The target is the aldehyde-activating protein from Rhodobacterales.

Target sequence: MTMAGTTEGGCLCGKVRYTLATAPECYGACHCGMCRKFSGGIELGLEVPPGGITWTGEENIGTFSSSEWAERGFCKLCGSSLYWKLTAEGPMQGLLSLSAGSLDSLEGLTFNNEVYVDHMQGDHAFADNDKRNRMTEADVMAMVAAGGEAH

Starting nanobody binder, numbered sequentially rather than by an antibody scheme: QVQLQESGGGLVQPGGSLRLSCAASGFTISDYNMYWVRQAPEKGLEWVSTISAKDGKAYYKDSVKGRFTVSRDNAKNTLYLQMNSLKPEDAAQYYCAKLGEEYFLFGLMNYLLKYRGQGTQVTVSS

Folding the sequences together gives this model.
Amino acid sequence: MTMAGTTEGGCLCGKVRYTLATAPECYGACHCGMCRKFSGGIELGLEVPPGGITWTGEENIGTFSSSEWAERGFCKLCGSSLYWKLTAEGPMQGLLSLSAGSLDSLEGLTFNNEVYVDHMQGDHAFADNDKRNRMTEADVMAMVAAGGEAH
Amino acid sequence: QVQLQESGGGLVQPGGSLRLSCAASGFTISDYNMYWVRQAPEKGLEWVSTISAKDGKAYYKDSVKGRFTVSRDNAKNTLYLQMNSLKPEDAAQYYCAKLGEEYFLFGLMNYLLKYRGQGTQVTVSS
């Protein structure tokens, strides 16, 4: 049977909680500098489509506009980093990169992707790195450029 | 009804060439970004190349750039991967994939795992 409990999470103090509409299957690591500064380490994240999350305690979420097209959310009571959100208008407006560490459990999820691996600081390599798709900044930019139009 | 069928794999020597084909049915290949991914034994799924629906431009992972060429034949509804100067590290099961939904950084591998063909094996040995 599939593992239960991977659809819920929240911040450290419990004042921000959420439920995901669909159980995630995978998560990845981002080694970029913005994620490092926001999370205090290597950011582990997973994508939640627009409309895929229901919040409790949303009034306790602080936000920071990290670019013209994105904001980052955190619990303003305990400081837990929660998400990056696409705010630019378009079909993916509201897409979240959710902090995987905010899930109540990571059991059953596959760590299958690392991005910006050429930005890695220090000796912060994960074990078994050949088990994951690993992308440099150039790889990420090429892949994103290819995805400019979809149906 | 969406089906993808890869073919053209085989055994080649280092430095050799292969052309992989991906026959698509149930959708029009030029309406979608199409992907080549690969998986070596006991390793993770790895993105290799993309051809854009919008303008037909091709994009490549740096490690294959200059050696691999992705293309499509819209009349035959078929995607191709021409692989030249093959190396032992290119040995893998190769899959083509279609995405029907938009994605960002971490969603790519999840969707590619779900919307791919059965794959074709490329073996590179002396």

All structures and binding outcomes here are predicted from modelled complexes, not measured.

Does S52M favour or disfavour binding, given that S52, in the binder's CDR2, only grazes target A146?

It is predicted to disfavour binding relative to the starting design. The candidate has no reliable modelled position on the target, so its contacts are unknown. Methionine may be too long for the space around this small serine.

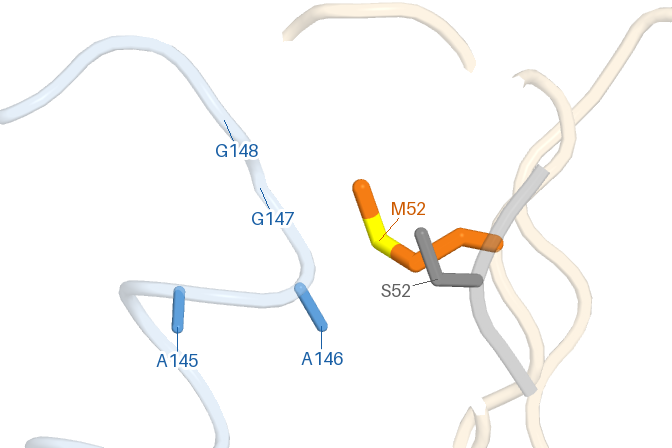
S52M is shown with the old side chain in gray, the new one in orange, and target A145, A146, G147 and G148 in blue. These views use one predicted model apiece and draw its polar contacts as dashes; the text goes by what most predictions agree on, which may be fewer bonds.

Y59, in the binder's CDR2, lies against target A142, A145 and A146. Would Y59I make the binder hold the target any differently?

Yes, it is expected to bind more weakly than the starting design. No dependable binding arrangement emerges. The three alanines form a low patch on a helix, which a broad ring probably covers better than a short, branched side chain.

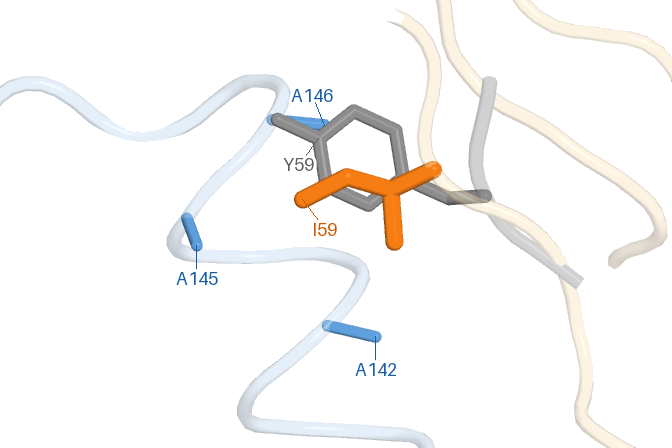
Y59I is shown beside target A142, A145 and A146.

Is Y59L, which puts leucine in place of that same ring on the target's alanines, worth synthesizing for tighter binding?

No, it is predicted to bind worse than the starting design, and its placement is also uncertain. Leucine branches differently from isoleucine yet also loses ground, suggesting that hydrophobicity alone cannot replace tyrosine's flat ring, reach or hydroxyl.

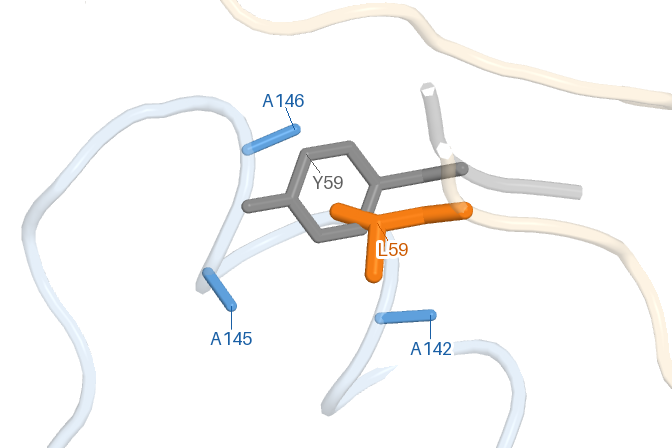
Y59L is shown beside target A142, A145 and A146.

F106, in the binder's CDR3, nestles against target G28, A29, G45, L46, E47 and V115, and its backbone hydrogen-bonds to E47. How does the F106K candidate compare with the starting design?

Its predicted binding is weaker, with no trustworthy bound structure. Glycines and small side chains leave a surface on which a ring can lie closely, and a flexible, charged lysine probably fits it poorly.

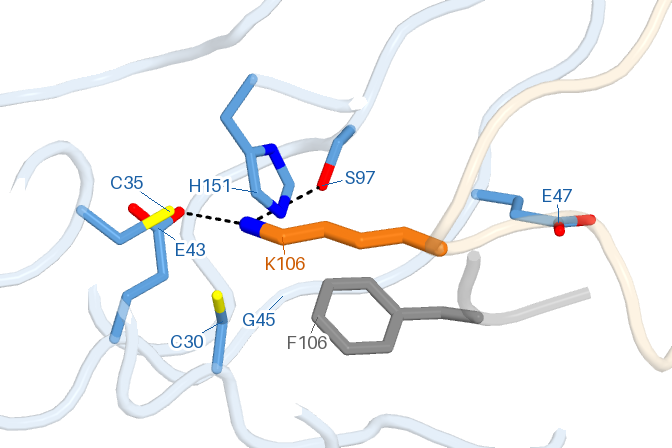
F106K is shown with target residues including C30, G45, E47 and S97.

The backbone of binder L105, also in CDR3, hydrogen-bonds to target E47 and N113. Does L105F weaken or strengthen binding?

It weakens predicted binding, and the new contacts cannot be assigned with confidence. Phenylalanine has the same backbone groups, but accommodating its ring may pull them away from their partners.

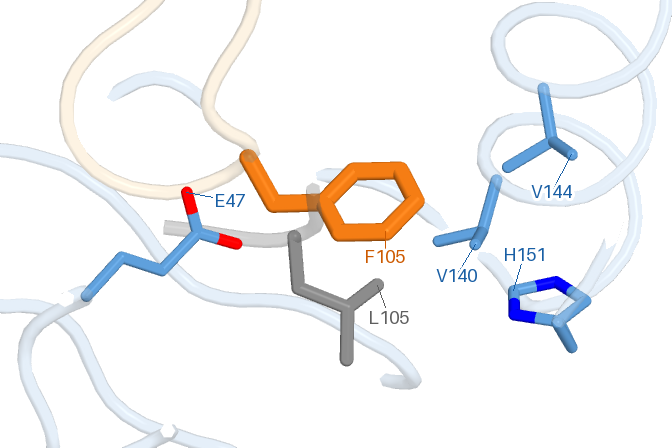
L105F is shown with target E47, V140, V144 and H151.

Weaker or stronger: the binder with G107H, at a CDR3 glycine that just brushes target E47?

Weaker, by prediction. The candidate settles into no clear position on the target. Glycine takes little room and permits unusual backbone angles, so histidine could either crowd the target or distort the loop.

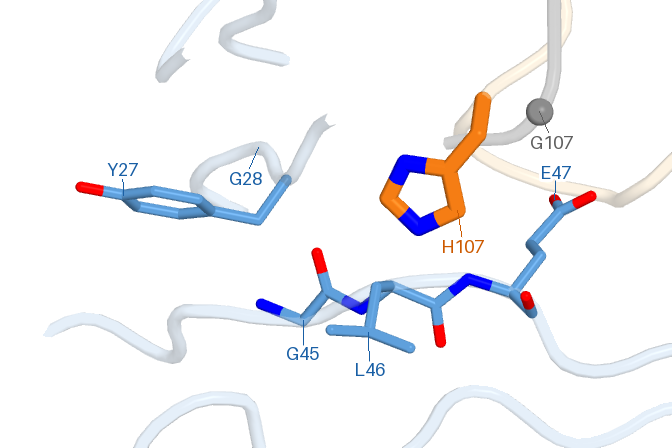
G107H is laid onto the earlier design's pose, beside target Y27, G28, G45, L46 and E47.

Binder T50, in CDR2, rests against target A146. Does T50M favour or disfavour binding?

It disfavours binding in the model, which leaves the bound arrangement unresolved. Threonine already reaches the target helix, so methionine's extra length may have nowhere to go.

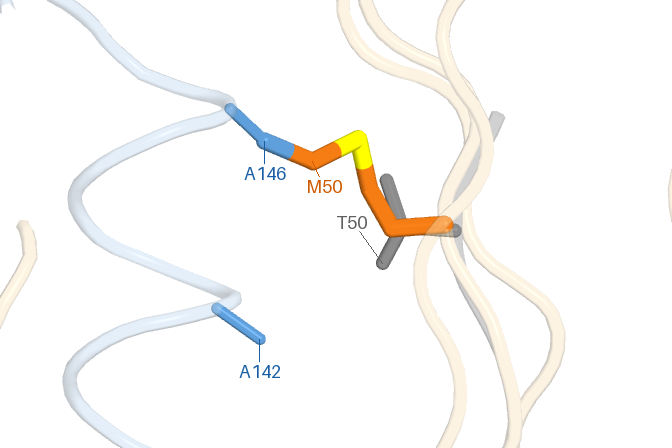
T50M is shown beside target A142 and A146.

Binder N110, in CDR3, makes only glancing contact with target E25, C26 and N112. Would N110K change how well the binder holds on?

Yes, it is predicted to bind more weakly, so the starting design remains the best design so far. Lysine could in principle pair with target E25, but there is no reliable structure to support such a pairing, and the faint original contacts do not explain the loss.

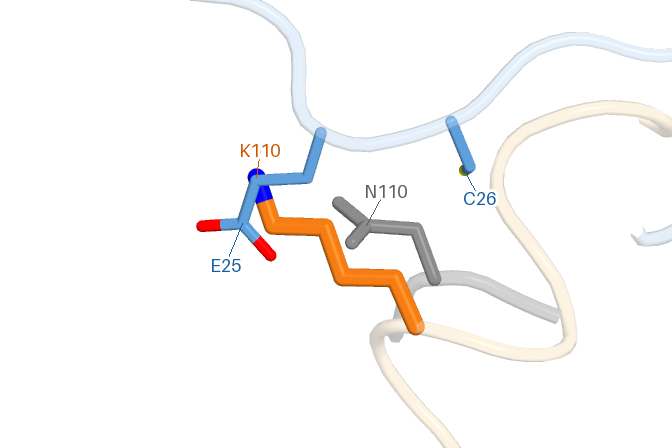
N110K is shown beside target E25 and C26.

Binder D55, in CDR2, has no consistent contact with the target. Is D55T worth making if the goal is tighter binding?

Yes, likely so: predicted binding improves, and D55T is carried forward. T55 hydrogen-bonds to target E149. Elsewhere, binder N110 gains contact with target C26, while binder K54 loses its packing against E149. A plausible reason for the gain is that a negative charge near the glutamate gives way to a neutral hydrogen-bond donor.

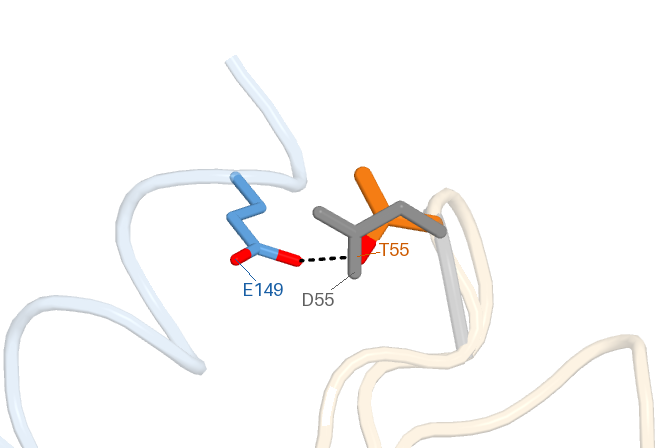
D55T is shown beside target E149.

Binder L99, in CDR3, makes no lasting contact with the target. How does adding L99G compare with the best design so far?

The candidate is predicted to bind more tightly, and L99G is kept alongside D55T. G99 makes no lasting contact either. Binder E102 loses its packing against target M92, binder F104 its backbone hydrogen bond to target E47, and binder F106 its contact with target C30. These losses do not explain the gain, though glycine may let the loop take a less strained shape.

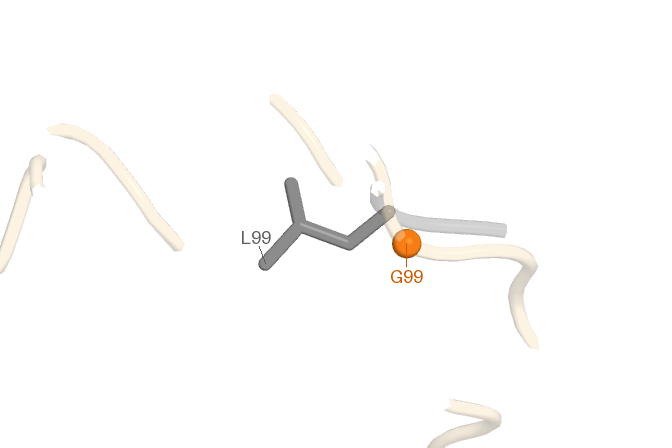
L99G is shown with no target residue close enough to be drawn.

Does T50V, at the binder's CDR2 threonine that leans on target A146, weaken or strengthen binding?

Neither; predicted binding is about steady, and T50 stays. Valine keeps the contact with A146. Binder Y35 now meets target M143, but binder D62 comes close to the like charge of target D139, and binder F106 loses a backbone hydrogen bond to target N113. Together with T50M, this suggests that compact size matters more here than the hydroxyl.

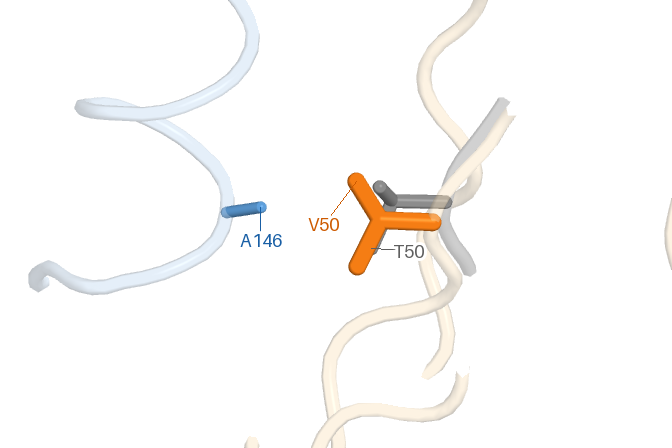
T50V is shown beside target A146.

Weaker or stronger: the binder with F104R, replacing a CDR3 ring that sits against target E47, P49 and L95?

Stronger, the model predicts, and F104R joins the best design so far. R104 retains only the contact with E47. Binder Y103 picks up target L95, while binder L105 loses contact with target V140. A positive side chain probably suits the neighbourhood of the acidic E47, although no salt bridge is seen.

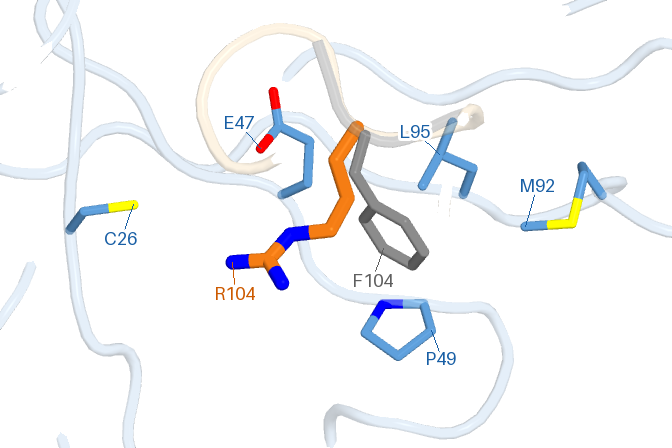
F104R is shown with target C26, E47, P49, M92 and L95.

Binder F106 now lies against target G28, A29, G45, E47, N113 and V115, with backbone hydrogen bonds to E47 and N113. Does F106P favour or disfavour binding?

It heavily disfavours predicted binding, and no credible bound arrangement is found. Proline lacks both the aromatic ring and the backbone NH, and it restricts the loop's shape, so packing and hydrogen bonding may fail together.

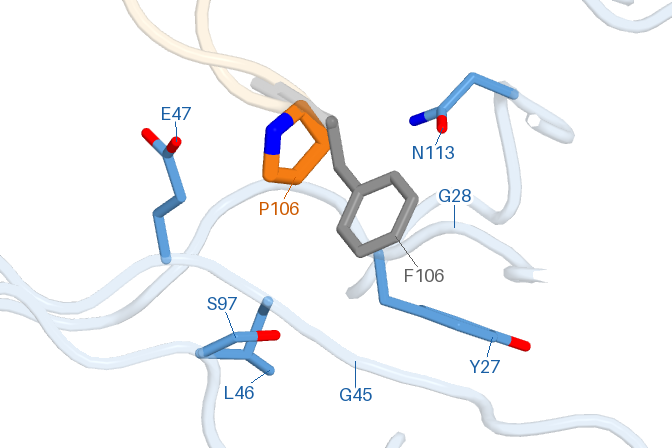
F106P is shown with target residues including G28, G45, E47 and N113.

Binder K54, in CDR2, now only skims target E149. Would the K54Y candidate bind any differently from the best design so far?

Yes, it is predicted to bind far more weakly, even though Y54 lies against target A150 and H151. Those contacts do not account for the drop. Losing a positive charge near E149 and the end of the target chain may contribute.

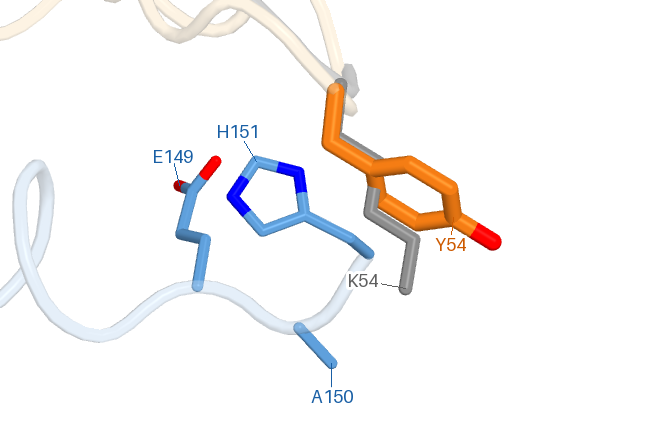
K54Y is shown beside target E149, A150 and H151.

Is F106E worth synthesizing for tighter binding, given that it replaces the binder's CDR3 ring lying across target G28, A29, G45, E47, N113 and V115?

No, it is expected to bind far worse, and its position on the target is unclear. Glutamate would bring a negative charge beside E47. With lysine and proline also faring badly, the simplest inference is that this site needs a large, flat, nonpolar side chain.

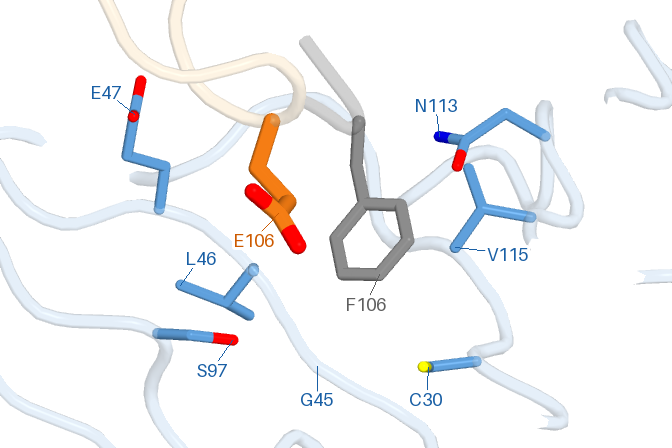
F106E is shown with target residues including G45, E47, N113 and V115.

Binder Y103, in CDR3, touches target P49, M92 and L95. How does the Y103W candidate bind compared with the best design so far?

It binds more tightly in the prediction, and Y103W is carried forward. W103 keeps those contacts and also reaches target E47. The larger indole ring probably covers this mostly hydrophobic patch more fully.

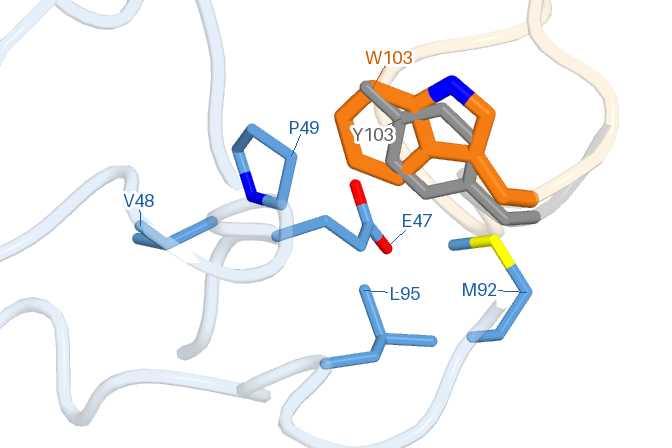
Y103W is shown with target E47, V48, P49, M92 and L95.

Binder D31, in CDR1, scarcely reaches target H151. Does D31E weaken or strengthen binding?

Neither; computed binding is essentially unchanged, and D31 stays. E31 also just grazes H151, so a longer side chain of the same charge seems to matter little at this edge.

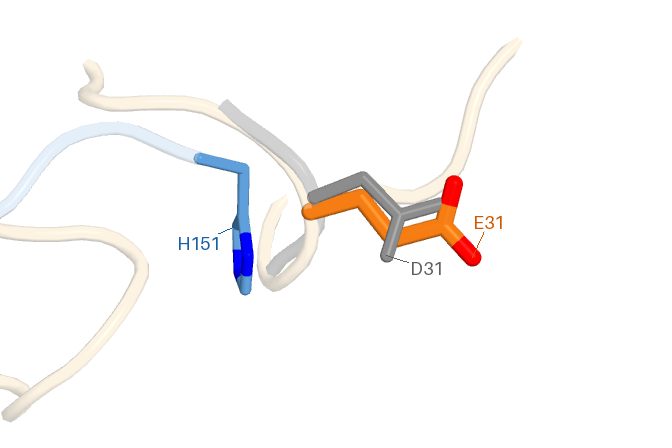
D31E is shown beside target H151.

Weaker or stronger: the binder with K57Q, at a CDR2 lysine in marginal contact with target E149?

Neither, by prediction, so K57 stays. Q57 is just as marginal against E149, suggesting that the charge at this position contributes little.

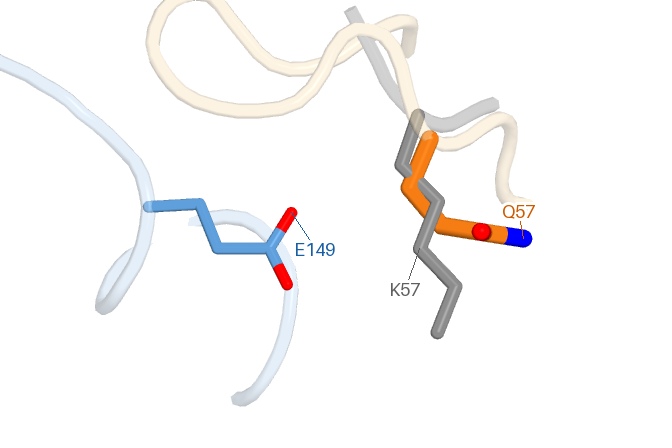
K57Q is shown beside target E149.

The best design overall carries D55T, L99G, F104R and Y103W. It is predicted to bind far better than the starting design, and its interface is modelled with confidence.

Final sequence: QVQLQESGGGLVQPGGSLRLSCAASGFTISDYNMYWVRQAPEKGLEWVSTISAKTGKAYYKDSVKGRFTVSRDNAKNTLYLQMNSLKPEDAAQYYCAKGGEEWRLFGLMNYLLKYRGQGTQVTVSS

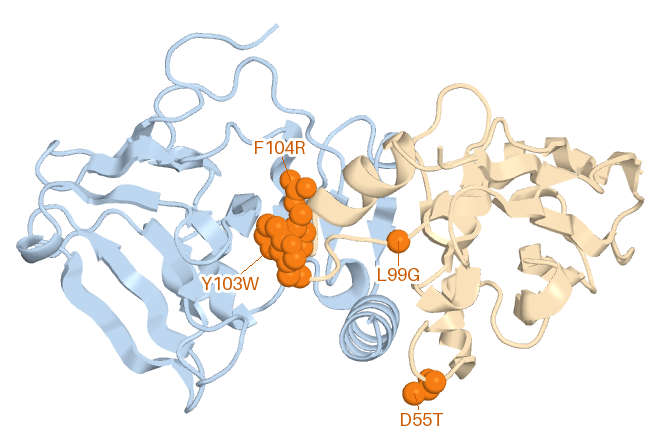
The whole final complex is shown with the target in pale blue, the binder in pale orange, and the side chains that differ from the start as orange spheres.

For this target, the predictions favour a CDR3 that lies along the strand containing target E47, with backbone hydrogen bonds from binder L105, F106 and G107. In the binder, they favour phenylalanine at 106 for the glycine-rich surface, tryptophan at 103 for the hydrophobic patch, and arginine at 104 beside the glutamate. Glycine is preferred to leucine at 99, without any steady contact of its own.

In the binder's CDR2, they favour tyrosine at 59 over the target's helical alanines, a compact threonine or valine at 50, and S52, K54 and T55 around target E149. The binder's framework also contributes, with K43 pairing with target D130, K61 with target D139, and W47 lying against target M143, though no candidate tests these positions.

The predictions argue against a charge or proline at binder position 106, aliphatic replacements at 59, bulkier side chains at 50, 52, 105 or 107, tyrosine at 54 and lysine at 110. Mild changes at the peripheral positions 31 and 57 are expected to make little difference.